# Redesigning an Antibody Against a Sphingomonadaceae Thioesterase

The target is a thioesterase from Sphingomonadaceae.

Target sequence: MAKPDPALLDPARYPFSCTIETRFSDLDVNMHINHVALAGMVEDGRVRFHQKIGYSDLLVNQSSMVANLQVDFLGEGQYPAAIAVHSAVGEVGRTSHRIINLVTQDGRLIALAQTTIVAVGPDGPSPLPDRFRQAIPQWMLRA

Starting antibody, heavy chain (HC) and light chain (LC), each numbered sequentially: VH: QVQLQQWGAGLLKPSETLSLTCGVYGESFGGYPWSWVRQPPGKRLEWIGEIIHLGFTDYHPSLKSRVTISLDMSKNQFSLNLTSVTAADTAVYFCARAGDLVNQYFAPWGQGTLVTVSS VL: DIQMTQSPSFVSASVGDRVTITCRASQGISNKLAWYQQKPGKAPKLVIYAASKLQSGVPSRFSGSGSGTEFTLTISSLQPEDFATYYCQHWYSSLSFGQGTKLEIK

In silico complex, binder last:
């Protein structure tokens, strides 16, 4: 099992962050945020990031499909403190892009996730539009 | 570790359907685009199209009306059908795996199948 | 549509020589470029991906550089097994290959 690239573990490299409140119902038997709930918080943070980007407005007669989610669990989440979801675009392909999410709580590393999203036109996957490619550099992981 | 082996008929008459199959050994389909690429004799490689999990396909626009790429998850195979062939479709056909869903460089490749369409 | 043009089309070189092959894109493609080696009767073999990253199992004498529109593949000291045809390929907004550069023994 490969360790995450240390460059991905620095919140300062991420151009967008949001806060998600934790809930008691999200806890496992050990009183930590359960991994399914944590994956849901990753999705919520990613959706807020796409809303910030105006992602839907960048597409041309396309919708999107989540094709893959990978999560590295780095530490235990706790209640009631809020979590932070830090978001960046990692890579942009021909028909797809990767979103990287770093999850922290009170400065602790909780999880690192990567989601692959495919742009889907009327006939299936189709190239990302030029306006998407032009808008994305400001949302990439910072150097 | 991952190997691709391909098979299918190599000699066709005009108007027939080209049909090739690629077997995937050493891993499952998930997480990768699976592609067909062809190379006419003495010419550059040409991407034909790809299939990803759940069966979604993307084809080169010049071939879209004639090409079908399909998965068989139970056999760990994917296939190429190209209808209404002409002499211009004579080429070596390769199956290949893309690096991942966002990076369409290709490794590994199948061994290649020469398909000849008689004139 | 993005056109990929390789130069030179043909290289005649000796074992031990340093060889540079160039690939130019008709518009910027970031680092979305790969290099392949192909021997007669064989499938292409990935050498370099993402413009400069060496594929596992490929000798360190191979290197790639460039971004945007101009890319190079360099072989620092040719070996007998390096004589082949080399292709570049991009996947920026479409997917296409260069016309190839044939590297032959002098």
């Amino acid at each position: 099992m490969a360790k995450p690239d240390p460059a991905l573990l620095d919140p300062a490299r991420y151009p967008f962050s949001c806060t998600i409140e934790t809930r008691f119902s999200d806890l496992d038997v050990n009183m930590h945020i359960n991994h399914v709930a944590l994956a849901g918080m990753v999705e919520d943070g990613r959706v807020r990031f796409h809303q910030k980007i105006g992602y839907s407005d960048l597409l041309v007669n396309q919708s999107s499909m989540v094709a893959n989610l990978q999560v590295d669990f780095l530490g235990e989440g706790q209640y009631p403190a809020a979590i932070a979801v830090h978001s960046a675009v990692g890579e942009v392909g021909r028909t797809s892009h990767r979103i990287i999410n770093l999850v922290t709580q009170d400065g602790r590393l909780i999880a690192l996730a990567q989601t692959t999203i495919v742009a889907v036109g009327p006939d299936g996957p189709s190239p990302l539009p030029d306006r998407f490619r032009q808008a994305i550099p400001q949302w990439m992981l910072r150097a | 570790q991952v190997q691709l082996q391909q098979w299918g008929a190599g000699l066709l008459k005009p108007s027939e359907t080209l049909s090739l199959t690629c077997g995937v050994y050493g891993e499952s389909f998930g997480g990768y685009p699976w592609s067909w690429v062809r190379q006419p004799p003495g010419k550059r490689l040409e991407w034909i199209g790809e299939i990803i999990h759940l069966g979604f396909t993307d084809y080169h626009p010049s071939l879209k009306s004639r090409v079908t790429i399909s998965l068989d998850m139970s056999k760990n195979q994917f296939s190429l059908n190209l209808t209404s062939v002409t002499a211009a479709d004579t080429a070596v056909y390769f199956c290949a795996r893309a690096g991942d869903l966002v990076n369409q460089y290709f490794a590994p490749w199948g061994q290649g199948t020469l398909v000849t369409v008689s004139s | 549509d993005i056109q990929m043009t390789q130069s030179p089309s043909f290289v005649s070189a000796s074992v031990g020589d340093r060889v540079t092959i160039t690939c130019r894109a008709s518009q910027g493609i970031s680092n979305k470029l790969a290099w392949y080696q192909q021997k007669p009767g064989k499938a292409p073999k990935l050498v370099i991906y993402a413009a400069s990253k060496l594929q596992s199992g490929v000798p360190s004498r191979f290197s790639g550089s460039g971004s945007g529109t101009e890319f190079t593949l360099t072989i620092s000291s040719l070996q007998p097994e390096d004589f082949a045809t080399y292709y570049c390929q991009h996947w920026y907004s479409s997917l296409s290959f260069g016309q190839g550069t044939k590297l032959e023994i002098k």

All structures and binding effects here are computed, the latter from a model's own scoring of the interface; nothing was measured.

## LC Y92R with LC S93G

Is the variant carrying LC Y92R and LC S93G an upgrade over the starting design, our first incumbent, for binding?

No, it's predicted to be a large downgrade, and the incumbent stays. Both residues sit in CDR-L3. In the incumbent, Tyr92 makes a backbone hydrogen bond to the target's Arg133 and rests its side chain against it, while Ser93 only grazes the target. With the mutations, the model finds no reliable arrangement at either position. Losing tyrosine's aromatic ring beside Arg133 may be part of the reason, though the two mutations can't be separated.

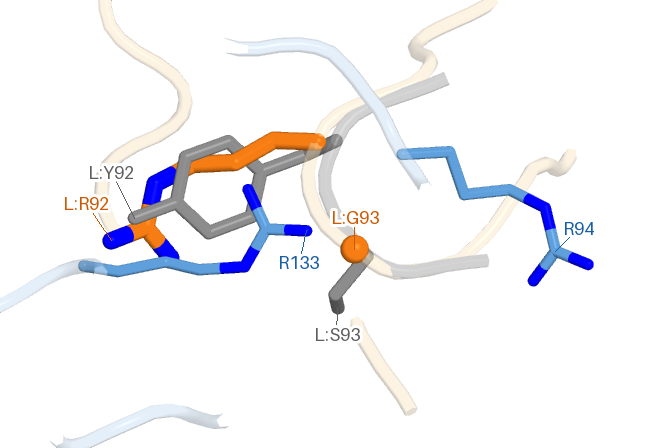
Close-up of LC Y92R and S93G near the target's Arg94 and Arg133, with old side chains in gray, new ones in orange and target residues in blue. Throughout, dashed lines are the polar contacts of just the one model drawn; the discussion ignores those that don't recur across predictions.

## HC D100R with LC S93T

Can you tell me whether HC D100R plus LC S93T improves or worsens binding to the target?

It worsens it, by a wide margin in the prediction, so the incumbent is unchanged. Asp100, in CDR-H3, forms a salt bridge with the target's Arg98, despite lying close to the like-charged Glu91. LC Ser93 has only slight contact with the target. The new contacts can't be read with any confidence. A plausible reason is that arginine swaps the negative charge facing Arg98 for a positive one.

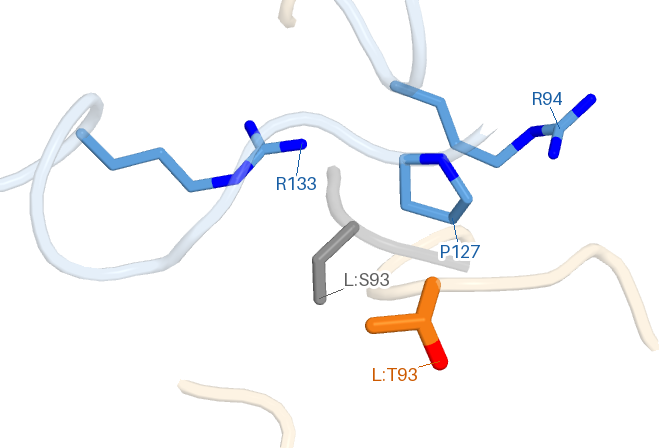
Close-up of LC S93T with the target's Arg94, Pro127 and Arg133.

## HC D100Y with HC L101Q

Suppose HC D100Y and HC L101Q were introduced into the binder together. What would happen to its binding?

It would probably weaken greatly, according to the model; the incumbent holds. These CDR-H3 neighbors do different jobs. Asp100 pairs with the target's Arg98, while Leu101 sits against Ala67 and Thr116 and makes a backbone hydrogen bond to Ser96. The variant's own contacts are unresolved. Tyrosine has no negative charge to offer Arg98, which may contribute, but the polar glutamine at 101 could matter too.

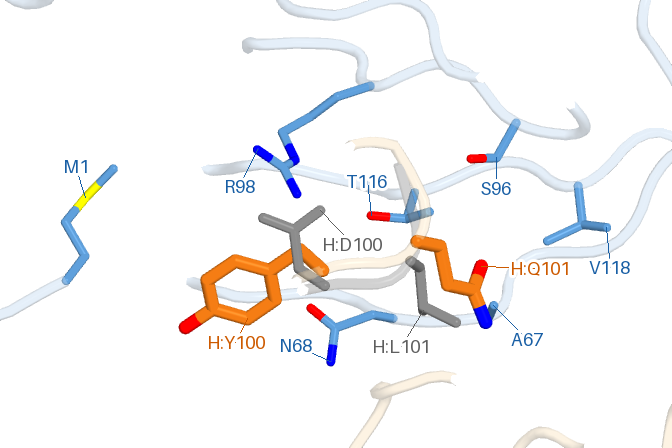
Close-up of HC D100Y and L101Q around the target's Ala67, Ser96, Arg98 and Thr116.

## HC F56L with LC S93T

Is the variant with HC F56L and LC S93T an upgrade over the incumbent for binding?

Yes, it's a predicted upgrade, and both mutations are carried forward. In CDR-H2, Leu56 keeps the contacts Phe56 had with the target's Met65 and Pro125, and nearby HC Leu54 now reaches Met65 as well. In CDR-L3, Thr93 settles against Arg133, where serine had little contact. HC Trp47 loses its contact with Arg94. Perhaps the smaller leucine leaves more room for its neighbors, but the gain belongs to the pair.

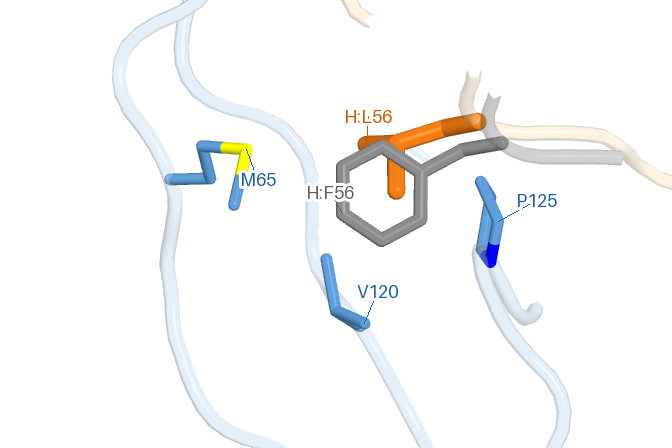
Close-up of HC F56L beside the target's Met65, Val120 and Pro125.

## LC K32I with LC Y92D

Can you tell me whether LC K32I plus LC Y92D improves or worsens binding to the target?

It worsens it, and the predicted drop is large; the incumbent stays. Lys32, in CDR-L1, forms a salt bridge with the target's Glu91, and its side chain hydrogen-bonds to the backbone of Val92. Tyr92 holds Arg133 through its backbone and side chain. Neither replacement gets a dependable placement. Isoleucine can't make lysine's charged contact, which may explain some of the loss. Aspartate could in principle attract Arg133, yet that doesn't rescue the variant.

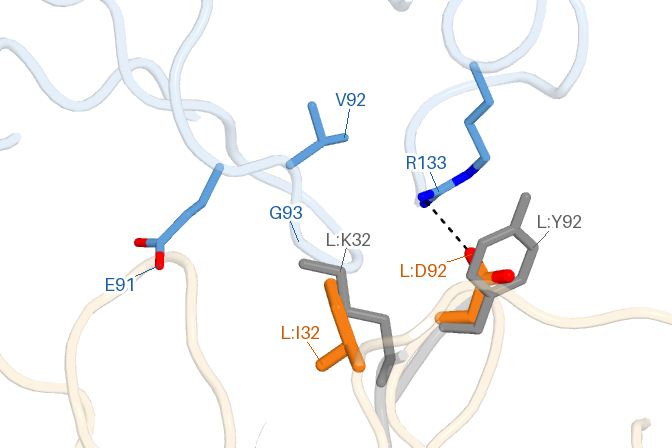
Close-up of LC K32I and Y92D near the target's Glu91, Val92 and Arg133.

## HC L56F with LC W91F

Suppose HC L56F and LC W91F were introduced. What would happen to the binder's binding?

It would probably weaken, the model suggests, so Leu56 and Trp91 remain. Phe56 touches the same target residues as Leu56, Met65 and Pro125. In CDR-L3, both Trp91 and Phe91 have only marginal contact with the target, near Arg94. Elsewhere, the side chain of HC His53 loses a hydrogen bond to the backbone of Ala67. These modest differences don't clearly explain the result.

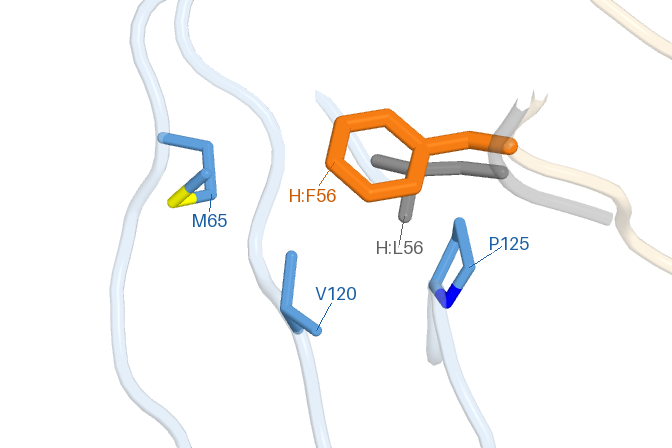
Close-up of HC L56F beside the target's Met65, Val120 and Pro125.

## HC T57L with LC T93Q

Is the variant with HC T57L and LC T93Q an upgrade over the incumbent for binding?

No, it's a sideways move in the prediction, and the incumbent is kept. Thr57, in CDR-H2, lies at the edge of the contact with the target, and Leu57 does no more. Gln93 keeps the light chain's contact with Arg133 and adds a hydrogen bond to Asp130, while HC His53 loses its hydrogen bond to the backbone of Ala67. One gain and one loss may roughly cancel.

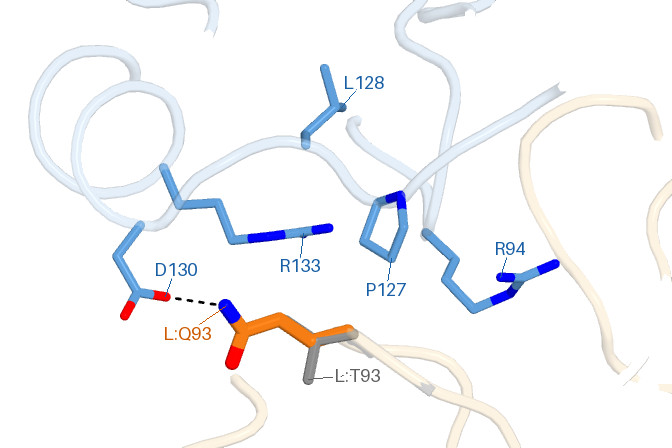
Close-up of LC T93Q with the target's Pro127, Asp130 and Arg133.

## HC L56F with HC D100W

Can you tell me whether HC L56F plus HC D100W improves or worsens binding to the target?

It worsens it, with a large predicted loss, and the incumbent stands. Leu56 touches the target's Met65 and Pro125, and Asp100 pairs with Arg98. The model gives no trustworthy placement for either new side chain. Tryptophan is bulky and uncharged, so it can't replace aspartate's salt bridge; that is a likely contributor, although Phe56 comes along with it.

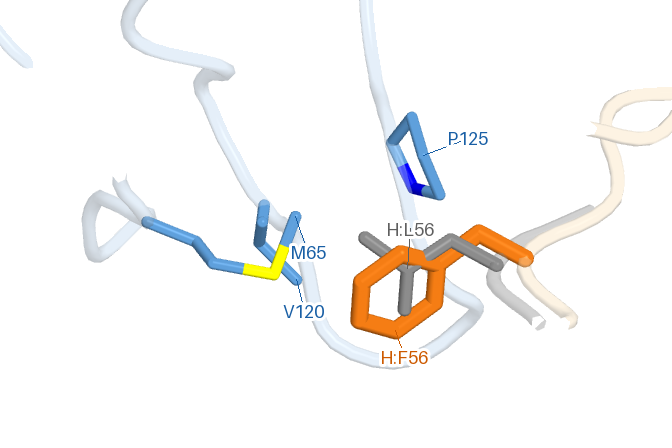
Close-up of HC L56F beside the target's Met65, Val120 and Pro125.

## HC N103Y with LC L95I

Suppose HC N103Y and LC L95I were introduced into the binder. What would happen to its binding?

It would likely improve, by the model's estimate, and both mutations join the incumbent. In CDR-H3, Asn103 has a hydrogen bond to the target's Glu91; Tyr103 keeps one and adds side-chain contact. In CDR-L3, Ile95 now lies against Arg94, which Leu95 only brushed. HC Leu101 gives up its contact with Ala67. The larger tyrosine may simply cover more of Glu91, but Ile95 could share in the gain.

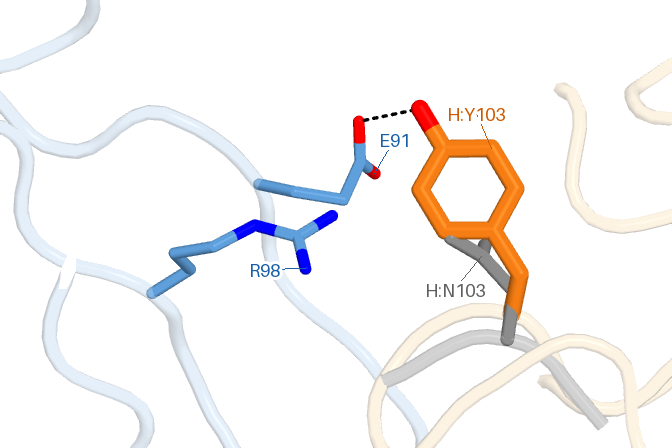
Close-up of HC N103Y near the target's Glu91 and Arg98.

## HC D100R with HC V102L

Is the variant with HC D100R and HC V102L an upgrade over the incumbent for binding?

No, it's a severe downgrade in the prediction, and the incumbent is unchanged. Asp100 makes the salt bridge with the target's Arg98, and Val102 nestles among Glu91, Ser96, His97 and Arg98. No reliable contacts emerge for the replacements. Placing a positive charge where aspartate met Arg98 is a reasonable suspect, but the larger leucine at 102 can't be cleared.

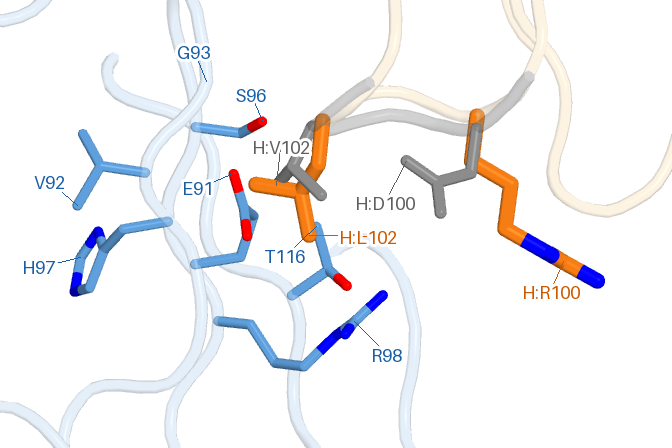
Close-up of HC D100R and V102L around the target's Glu91, Ser96, His97 and Arg98.

## HC I52V with HC Y103F

Can you tell me whether HC I52V plus HC Y103F improves or worsens binding to the target?

It worsens it, the model predicts, so Ile52 and Tyr103 stay. Residue 52, in CDR-H2, has no steady contact with the target before or after. Phe103 still lies against Glu91 but loses the hydrogen bond, since phenylalanine lacks tyrosine's hydroxyl. That lost polar contact is a plausible reason, though a contribution from I52V isn't excluded.

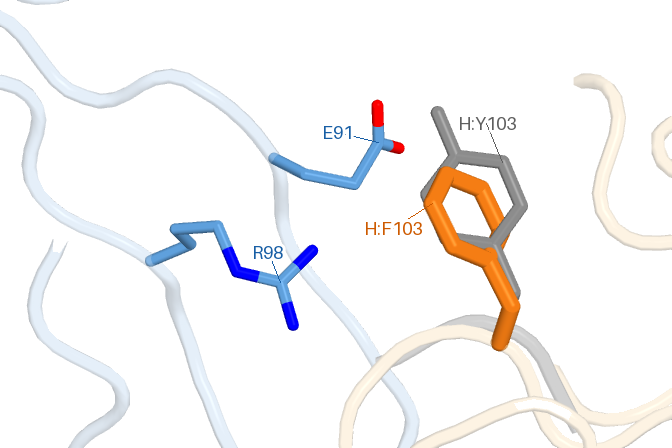
Close-up of HC Y103F near the target's Glu91 and Arg98.

## HC I52T with LC S94R

Suppose HC I52T and LC S94R were introduced. What would happen to the binder's binding?

It would probably weaken sharply, on the model's reckoning, and the incumbent holds. HC residue 52 again makes no steady contact with the target. In CDR-L3, both Ser94 and its arginine replacement have only slight contact with the target's own Arg94. HC Leu54 also loses its hold on Met65. Bringing two positive charges near each other may hurt, but the contacts don't fully account for so large a drop.

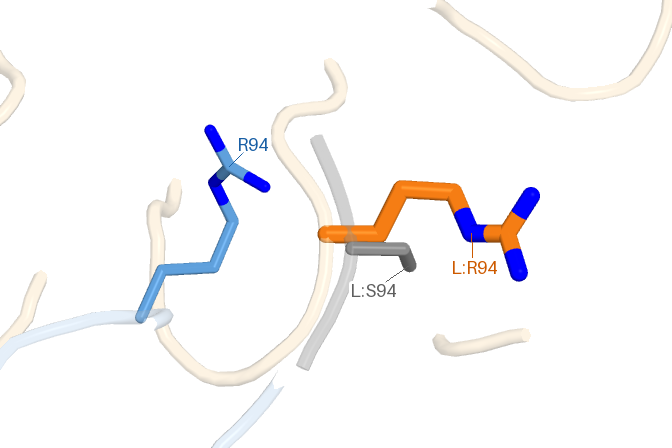
Close-up of LC S94R near the target's Arg94.

## HC Y103G with HC Q104E

Is the variant with HC Y103G and HC Q104E an upgrade over the incumbent for binding?

Yes, it's a predicted upgrade, and both mutations are carried forward. Tyr103's hydrogen bond and side-chain contact with the target's Glu91 disappear, leaving Gly103 without a steady contact. Next to it in CDR-H3, Gln104 had a hydrogen bond to Arg94; Glu104 forms a salt bridge there and lies against the same residue. The new charge pairing may outweigh what is lost at 103, though the variant doesn't test either mutation alone.

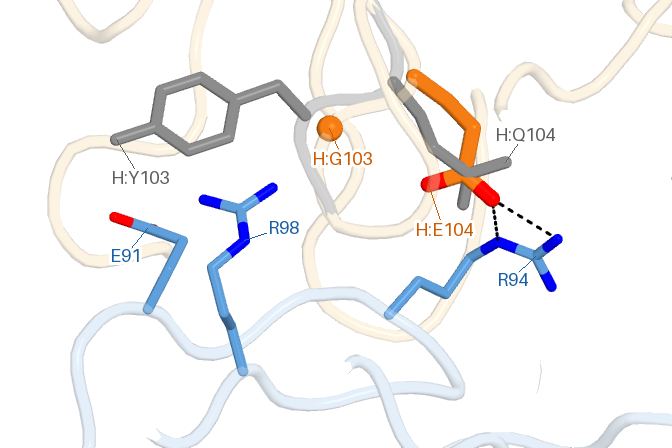
Close-up of HC Y103G and Q104E near the target's Glu91, Arg94 and Arg98.

## HC E50W with HC H53W

Can you tell me whether HC E50W plus HC H53W improves or worsens binding to the target?

It worsens it, and by a large predicted margin, so Glu50 and His53 remain. In CDR-H2, Glu50 forms a salt bridge with the target's Arg94, while His53 touches Ala67 and its side chain hydrogen-bonds to that residue's backbone. Both tryptophans make only weak contact. New contacts from HC Lys64 to Asp123's backbone and HC Val102 to Gly93 don't compensate. Losing glutamate's negative charge beside Arg94 is a likely contributor.

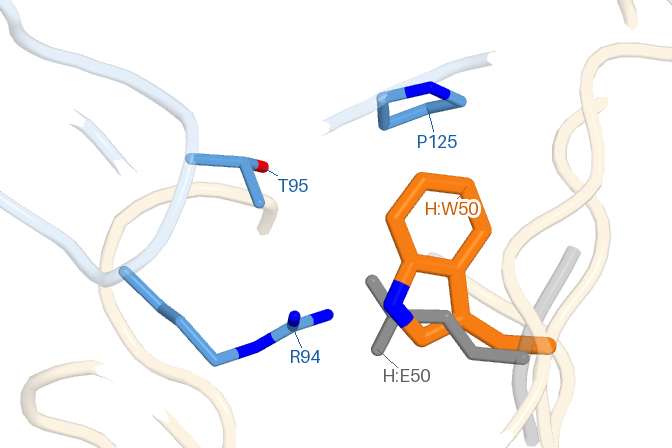
Close-up of HC E50W near the target's Arg94, Thr95 and Pro125.

## The best design

The overall best is the incumbent with HC F56L, N103G and Q104E and LC S93T and L95I relative to the start. It is predicted to bind far better than the starting design.

Final design: VH: QVQLQQWGAGLLKPSETLSLTCGVYGESFGGYPWSWVRQPPGKRLEWIGEIIHLGLTDYHPSLKSRVTISLDMSKNQFSLNLTSVTAADTAVYFCARAGDLVGEYFAPWGQGTLVTVSS VL: DIQMTQSPSFVSASVGDRVTITCRASQGISNKLAWYQQKPGKAPKLVIYAASKLQSGVPSRFSGSGSGTEFTLTISSLQPEDFATYYCQHWYTSISFGQGTKLEIK

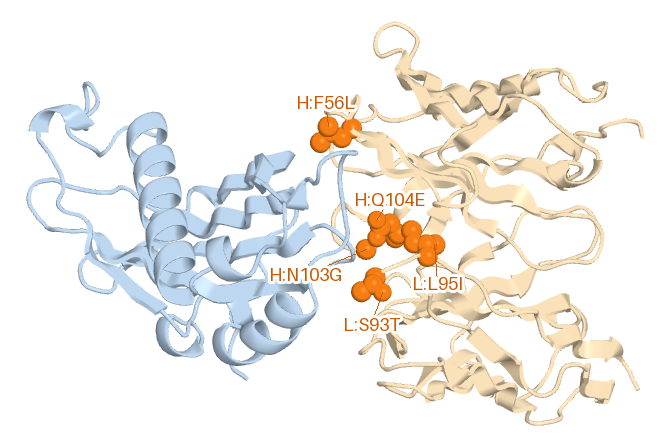
The whole final complex, with the target in pale blue, the binder in pale orange and the side chains that differ from the start as orange spheres.

## What this target wants from a binder

The predictions favor negative charge facing the target's arginines. HC Glu50, Asp58 and Glu104 all pair with Arg94, and HC Asp100 pairs with Arg98. Position 100 has the most consistent record: arginine, tyrosine and tryptophan all come with large predicted losses, though always beside a second mutation. Keep aspartate there.

On the light chain, the model favors a positive Lys32 facing Glu91 and an aromatic Tyr92 against Arg133. Both arginine and aspartate at 92 accompany steep losses, again in paired changes. Position 93 looks more tolerant: threonine is in the best design, and glutamine appears in a neutral variant. Avoid adding positive charge near Arg94, with the caution that LC S94R was tried only alongside HC I52T.

Around Met65, Ala67 and Pro125, compact greasy side chains such as HC Leu54 and Leu56 fit well, with His53 adding a polar contact. Leucine at 56 is favored over phenylalanine in every comparison, but never in isolation. HC Leu101 and Val102 fill the neighboring surface, and their replacements appear only in variants that also lose Asp100, so their own importance is unsettled.

HC position 103 depends on context. Tyrosine looks useful while it holds Glu91, yet glycine is acceptable once Glu104 pairs with Arg94. A contact can be worth giving up if its neighbor gains a stronger one.